# Engineering a nanobody against an acyl carrier protein

The target is an acyl carrier protein from Actinomycetes.

Target sequence: MSSTYDRLVTLLAEGFGIEPEEVQPETTFADLDLDSLALVELTLAAQEEFGISLGDEDLHATNSMAQTVDVLESKTVAL

Starting nanobody, numbered sequentially along the chain: EVQLVESGGGLVQPGGSLTLSCAASGFTVGDYTSAWYRQAPGKKRELVAGIGRYGSLEYMDSVKGRFTISRDNAKNSVYLQMNSLRAEDTAVYYCATLIDVEVGGRPRFKRLWGQGTLVTVSS

Folding the sequences together gives this model.
Amino acid sequence: MSSTYDRLVTLLAEGFGIEPEEVQPETTFADLDLDSLALVELTLAAQEEFGISLGDEDLHATNSMAQTVDVLESKTVAL
Amino acid sequence: EVQLVESGGGLVQPGGSLTLSCAASGFTVGDYTSAWYRQAPGKKRELVAGIGRYGSLEYMDSVKGRFTISRDNAKNSVYLQMNSLRAEDTAVYYCATLIDVEVGGRPRFKRLWGQGTLVTVSS
């Protein structure tokens, strides 16, 4: 696994039962019916997977997968 | 072999402009997140601007409205347009690209760094 997008899709599949075929770069978390508790859980999983620190507002329901990838990588760049 | 090479630094008066270039070789720069950092003498290296692999832009507060990061995939390059330069912008500017690597079977990021280009803003 060599890309942030693929790793994010894997987290969604393994942790939240979302099939990879449901996800495209333009798909938002709201499109996947993820509620606020699910986003908190995803945030924690992403922190561990990517070795980064995320705040409460870094993953938003209205963010697409592409936007989320850029957020995750921006936190890595800031380190 | 992968490389980033910065160019475009120099001496400029306050209020002037410069364009920094970061040419990538050995990989496609547009596939990755890139950023410009700067380091003034005696200070820590700080993030100036970033451009995500999907095109999102970020800037440090002190350069917002003055600096613009961009990417030209045909030239395999990242740019920093610096306008309204101030003395406090004096620093060595570094380009970095965040590449994916595998360490112990796990995906990790590695920053590929250029050698830097000096920008001096002085009367």

Every structure described here, and every gain, loss or neutral effect, is computed rather than measured.

## CDR2 and the flanks of CDR3

The first mutant of the starting parent is Arg53Asn. In CDR2, Arg53 lies against target Val69 and Glu73, forms a salt bridge with that glutamate, and hydrogen-bonds through its backbone to target Asp70. The mutant scores below the parent and is set aside. It has no reliably modelled position on the target, but a likely cause is that short, neutral asparagine cannot replace the salt bridge.

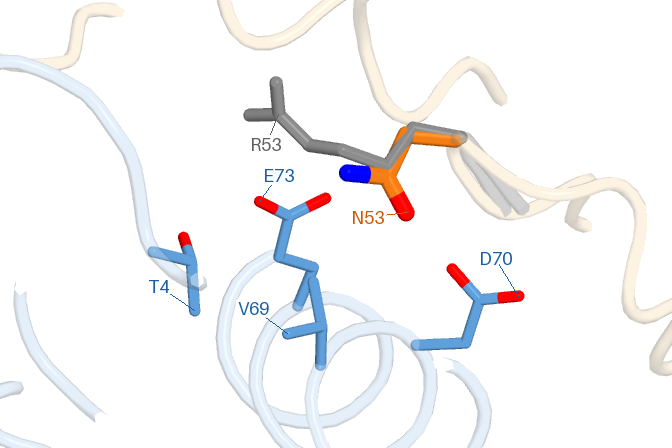
Arg53Asn overlaid on the parent's pose, with the old side chain in gray, the new one in orange, and target Thr4, Val69, Asp70 and Glu73 in blue. The close-ups each come from a single predicted structure, whose polar contacts are dashed; the description keeps to bonds found in a majority of the models.

Arg111Lys changes a CDR3 residue that hydrogen-bonds to the backbone of target Thr76 and Val77. Predicted binding is stronger, and the mutant becomes the parent. Lys111 bonds to the backbone of target Val77 and Leu79 and also rests against Val77. A target helix ends here, and the compact ammonium group may suit the exposed carbonyls better than arginine's broad guanidinium does.

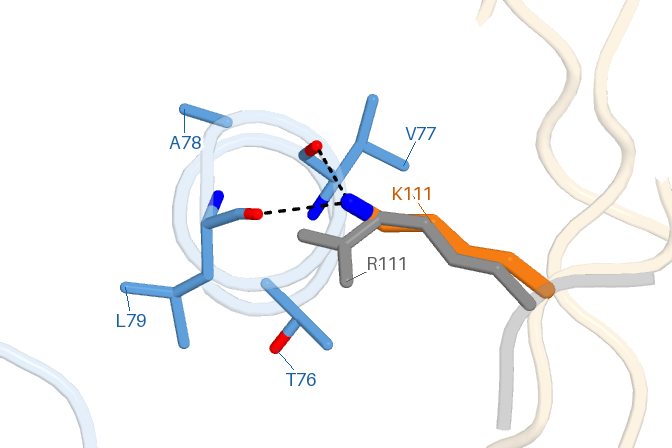
Arg111Lys beside target Thr76, Val77, Ala78 and Leu79.

Tyr54Asn/Asp100His alters two loops. Tyr54 in CDR2 covers target Ala66, Val69 and Asp70, with a backbone hydrogen bond to Asp70, while Asp100 in CDR3 bonds to target Ser3. The mutant scores far below the parent and yields no dependable pose. Losing the aromatic packing or the serine contact could be responsible, but the effects cannot be separated.

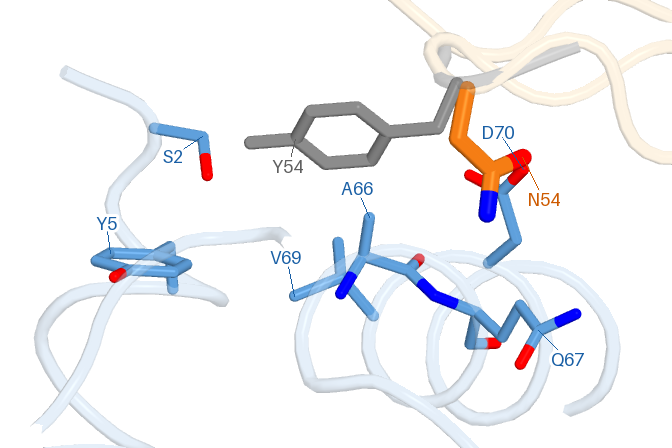
Tyr54Asn overlaid on the parent's pose, near target Ala66, Val69 and Asp70.

In Gly52Glu/Asp100Ser, the residues replaced are a CDR2 glycine that only grazes target Asp70 and the aspartate bonded to target Ser3. The pair is predicted to destabilize the complex greatly, and the binding geometry is uncertain. Glutamate may be repelled by target Asp70, although the change at binder position 100 could contribute too.

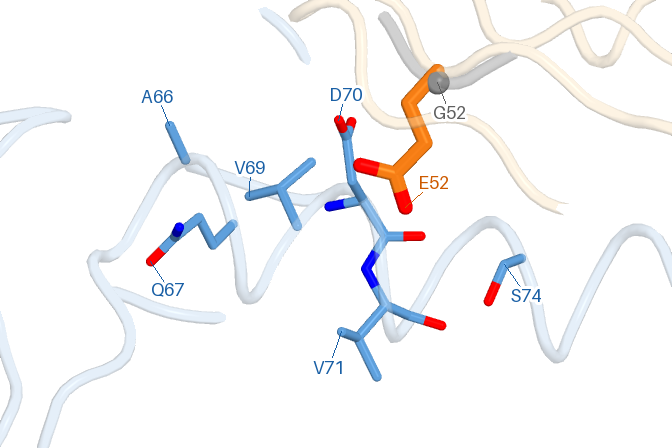
Gly52Glu superimposed on the parent's pose, near target Ala66, Asp70 and Ser74.

Arg53Asn now appears in the parent carrying Lys111, where Arg53 has its earlier contacts and also touches target Ser2. Predicted binding is much weaker, again without a trustworthy pose. A loss in both backgrounds supports the inference that arginine's reach and positive charge suit the surface around target Glu73.

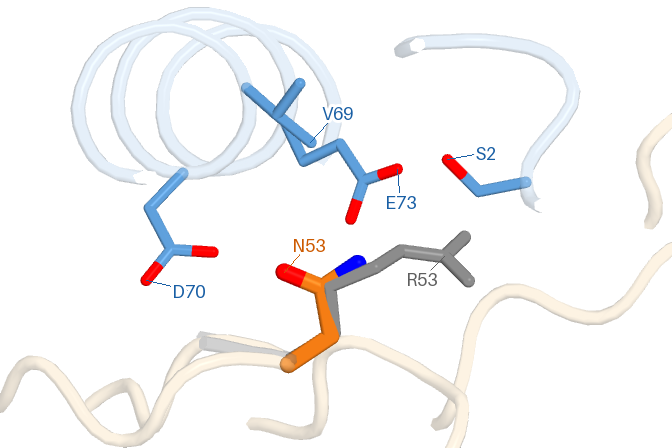
Arg53Asn laid onto the parent's pose, with target Ser2, Val69, Asp70 and Glu73.

Tyr54Arg/Lys111Tyr replaces the ring lying over target Ala66, Val69 and Asp70, along with the lysine bonded to the backbone of target Val77 and Leu79. The mutant underperforms by a wide margin in silico and cannot be placed with confidence. Aromatic packing is removed at one site and a positive charge at the other, and either loss might explain the result.

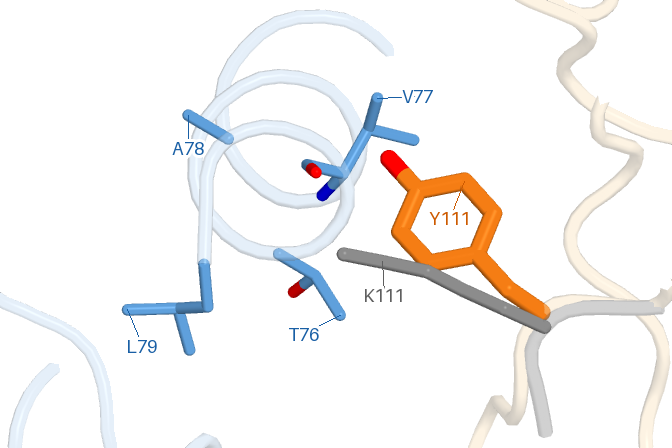
Lys111Tyr overlaid on the parent's pose, beside target Thr76 through Leu79.

## CDR1 and CDR3 along the target's last helix

Thr33Glu changes a CDR1 residue that sits against target Glu73 and hydrogen-bonds to it. This mutant scores far below the parent. No convincing complex emerges, but the chemistry suggests a reason: a small hydrogen-bond donor gives way to a longer, negative side chain next to another carboxylate.

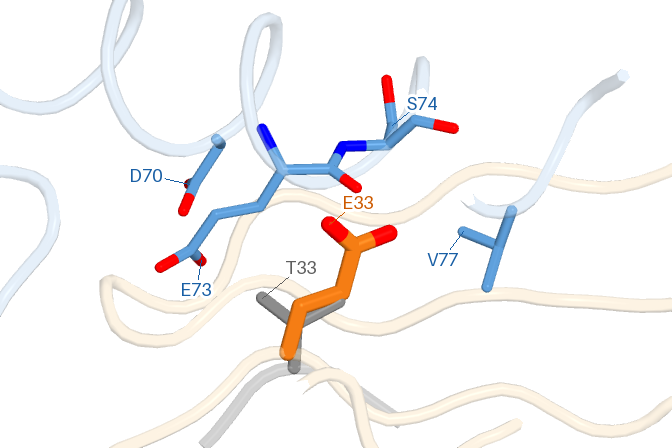
Thr33Glu with target Asp70, Glu73, Ser74 and Val77.

Phe109Thr replaces a CDR3 ring that rests on target Thr76. The change is predicted to stabilize the complex greatly and joins Lys111 in the parent. Thr109 only brushes target Ser3, Thr4 and Thr76, but its neighbor Arg108 gains a backbone hydrogen bond to target Ser3. The benefit may therefore lie in how this particular loop settles, since threonine itself makes little contact.

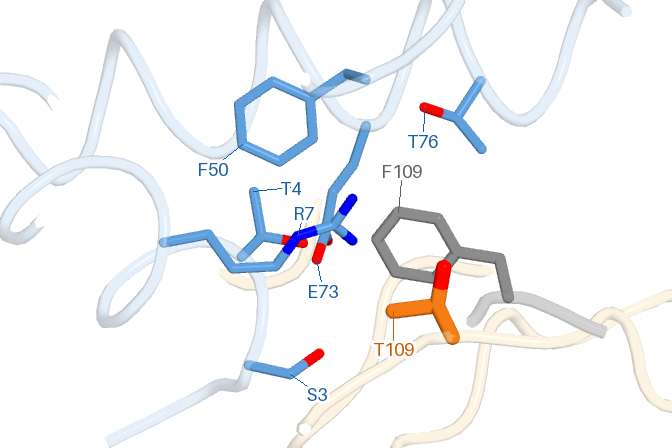
Phe109Thr among target Ser3, Thr4, Arg7, Phe50, Glu73 and Thr76.

## The surfaces around target Asp70 and Ser3

Tyr54His exchanges one ring for another where the binder covers target Ala66, Val69 and Asp70. Predicted binding is much weaker, and the mutant's placement is unreliable. Here the change at position 54 stands alone, suggesting that a smaller, more polar ring cannot match tyrosine's packing on this partly hydrophobic stretch of helix.

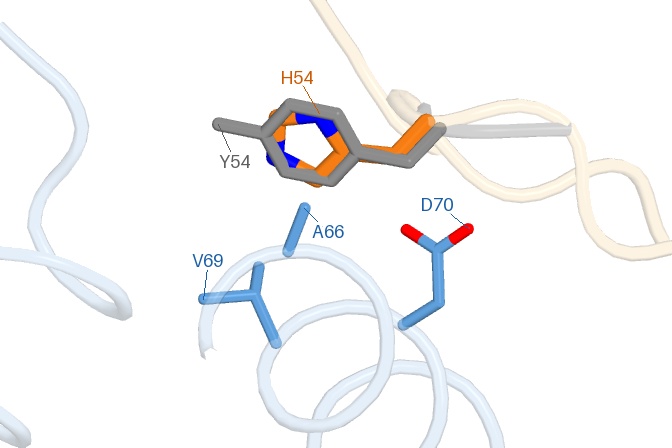
Tyr54His beside target Ala66, Val69 and Asp70.

Ser56Tyr alters a CDR2 serine that nestles against target Asp70 and hydrogen-bonds to it through backbone and side chain. The mutant underperforms the parent in silico. Tyr56 keeps the backbone bond and lies against target Asp70 and Ser74, but the side-chain bond is gone. The added surface apparently does not repay the loss of a well-placed hydroxyl.

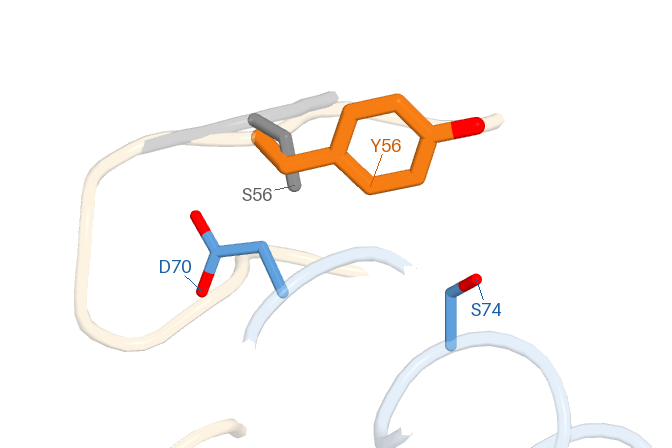
Ser56Tyr beside target Asp70 and Ser74.

Asp100Asn removes the charge from a residue that now hydrogen-bonds to the backbone and side chain of target Ser3. It scores far below the parent. Asn100 retains only the bond to the side chain, and binder Pro107 and Arg108 lose their contacts with that serine. A carboxylate accepts hydrogen bonds at either oxygen, so substituting an amide probably loosens an anchor for the surrounding loop.

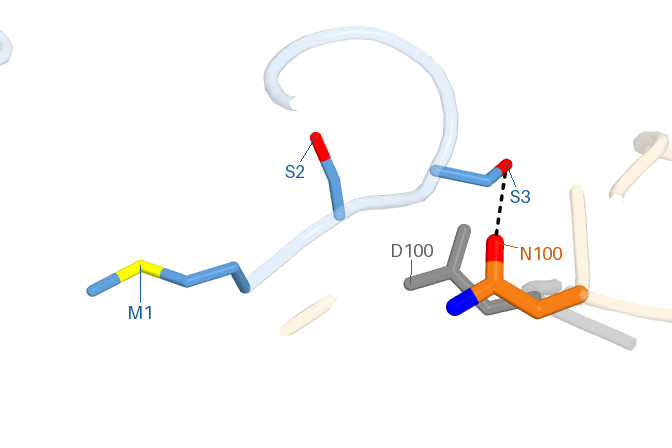
Asp100Asn with target Met1, Ser2 and Ser3.

Thr33His/Gly52Asn replaces the threonine bonded to target Glu73 and the glycine at the edge of target Asp70. The pair is predicted to be strongly destabilizing, with no well-defined pose. Histidine may fit poorly where threonine's hydroxyl meets the glutamate, but neither change is tested alone.

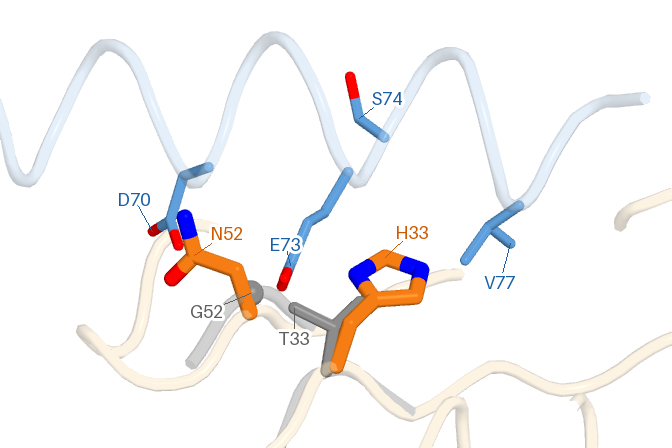
Thr33His/Gly52Asn overlaid on the parent's pose, with target Asp70, Glu73, Ser74 and Val77.

Gly52Tyr puts a large ring in place of the glycine that grazes target Asp70. The mutant scores about level with the parent and is not carried forward. Tyr52 reaches target Asp70, Ser74 and Val77, while binder Leu47 loses its packing against target Ala78, as does binder Arg53 against target Val69. There seems to be room for bulk, with gains and losses roughly cancelling.

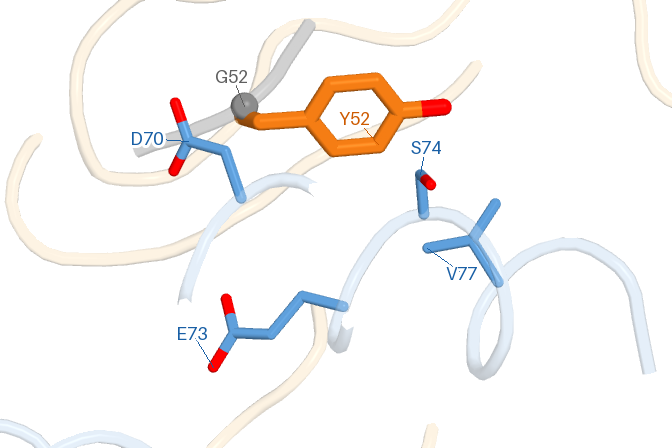
Gly52Tyr among target Asp70, Glu73, Ser74 and Val77.

Pro107Asp changes a CDR3 proline that leans on target Ser3. Predicted binding is essentially unchanged, and the parent stays. Asp107 preserves that contact but brings its charge close to target Asp6. The proline ring appears dispensable here, and any repulsion is presumably mild or offset.

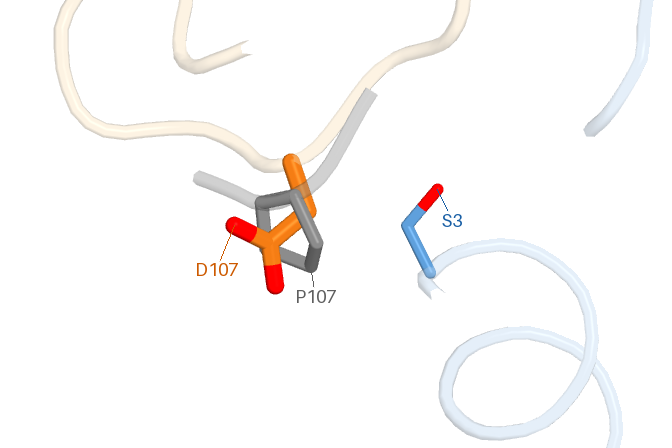
Pro107Asp next to target Ser3.

Gly52Asp is another single change to the glycine in light contact with target Asp70. It underperforms heavily in silico, leaving no credible pose. Because the much larger tyrosine is tolerated, size alone is an unlikely cause. Repulsion between the new carboxylate and target Asp70 fits better, and agrees with the earlier mutant containing Gly52Glu.

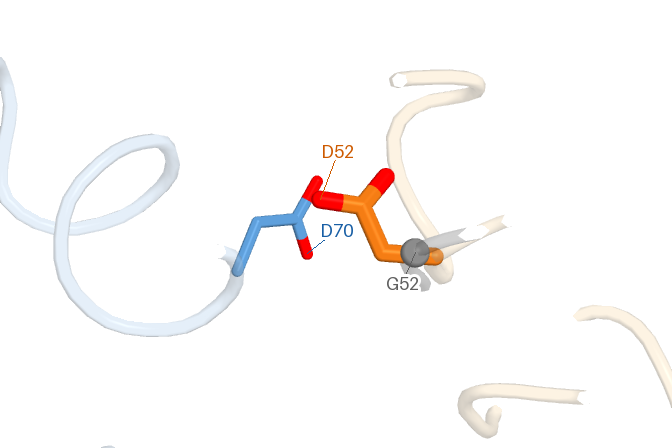
Gly52Asp superimposed on the parent's pose, beside target Asp70.

## CDR3 beside the target's N-terminus

Ile99Leu/Arg108Gly changes two CDR3 residues. Ile99 has no consistent contact with the target, while Arg108 bonds through its backbone to target Ser3 and lies near the similarly charged target Arg7. The mutant scores above the parent, and both changes are kept.

Leu99 likewise makes no lasting contact, and Gly108 preserves the backbone bond. Binder Pro107 now meets target Arg7. Binder Asp100 trades its bond to the side chain of target Ser3 for packing, and comes near the negative target Glu73. Relief of repulsion between the arginines is a plausible explanation, though an indirect effect of Leu99 cannot be excluded.

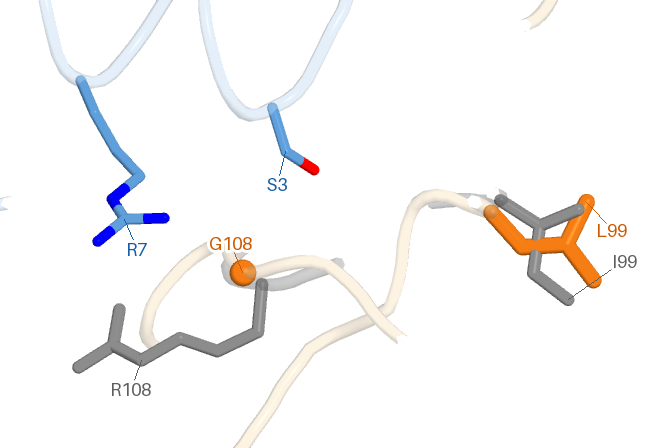
Ile99Leu/Arg108Gly with target Ser3 and Arg7.

Thr109Phe restores the starting residue where threonine now skims target Thr4, Arg7, Glu73 and Thr76. The predicted effect is about neutral, so Thr109 remains. The ring packs against target Phe50, Glu73 and Thr76, and binder Leu47 gains contact with target Val77. In exchange, binder Arg53 and Asp100 lose their packing against target Ser2, and Asp100 loses its bond to the backbone of target Ser3. Threonine's earlier large advantage thus seems to depend on the rest of the loop.

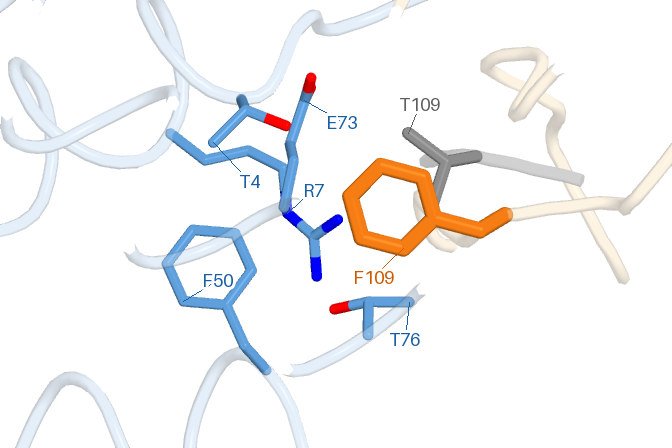
Thr109Phe among target Thr4, Arg7, Phe50, Glu73 and Thr76.

## The CDR2 turn

Ser56Gly removes the side chain that touches and hydrogen-bonds to target Asp70. Predicted binding is weaker. Gly56 keeps only the backbone bond, although binder Asp100 regains its bond to the side chain of target Ser3. Since larger and smaller replacements both fall short, serine's hydroxyl is probably what matters.

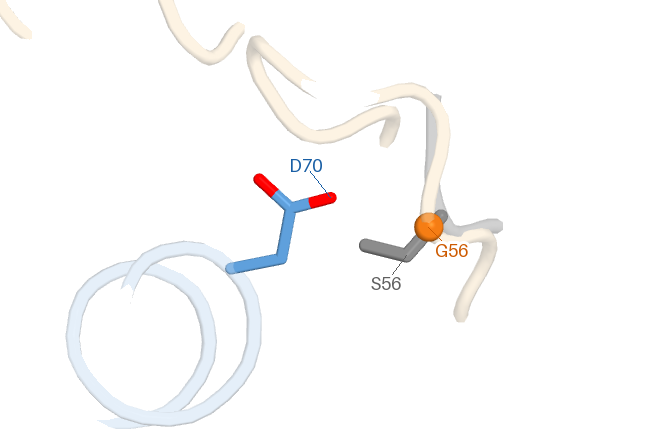
Ser56Gly next to target Asp70.

Gly52Glu/Gly55Tyr replaces two glycines, the first scarcely touching target Asp70 and the second bonding to it through the backbone. The mutant scores far below the parent, and its pose is unresolved. An acid at binder position 52 again suggests repulsion, but tyrosine might also distort a turn that relies on glycine's flexibility.

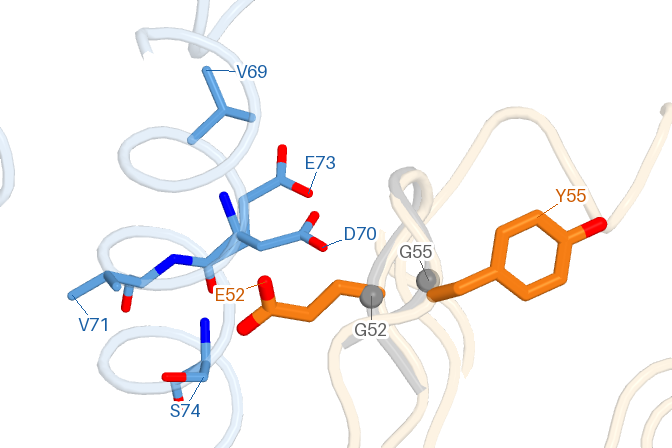
Gly52Glu/Gly55Tyr laid onto the parent's pose, with target Val69, Asp70, Val71, Glu73 and Ser74.

## The interface as a whole

The best design carries Ile99Leu/Arg108Gly/Phe109Thr/Arg111Lys. It scores far above the starting nanobody, and its interface is modelled with confidence.

Final sequence: EVQLVESGGGLVQPGGSLTLSCAASGFTVGDYTSAWYRQAPGKKRELVAGIGRYGSLEYMDSVKGRFTISRDNAKNSVYLQMNSLRAEDTAVYYCATLLDVEVGGRPGTKKLWGQGTLVTVSS

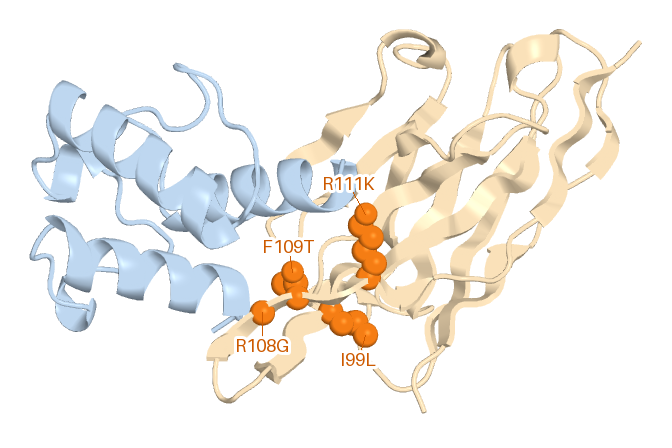
The final complex, with the target in pale blue, the binder in pale orange, and side chains that differ from the start as orange spheres.

The predictions favor a binder that meets target Asp70 and Glu73 with hydrogen-bond donors and positive charge. Binder Thr33 offers a small hydroxyl-bearing side chain to the glutamate, and Arg53 supplies the salt bridge. The backbone of binder residues 53 to 56 and the Ser56 hydroxyl hold the aspartate, while Tyr54 spreads a large ring over target Ala66 and Val69.

At the target's C-terminus, they favor lysine at binder position 111 for bonding to the backbone, alongside a hydrogen bond from binder Tyr37 and hydrophobic packing from Leu47 and Leu98. At the N-terminus, they favor aspartate at binder position 100 and a loop that presents the backbone of residue 108 to target Ser3. Binder Leu99 and Gly108 are favored as a pair, and Thr109 matches or exceeds phenylalanine depending on the background. Binder Arg106 also forms a salt bridge with target Glu49, though no mutant tests its value.

The predictions argue against acids at binder positions 33 and 52, against giving up Arg53, Tyr54 or Ser56, and against even the conservative swap of Asp100 for asparagine. Extra bulk at positions 52, 56 and 109 brings no predicted gain, since in each case new packing comes at the cost of existing contacts.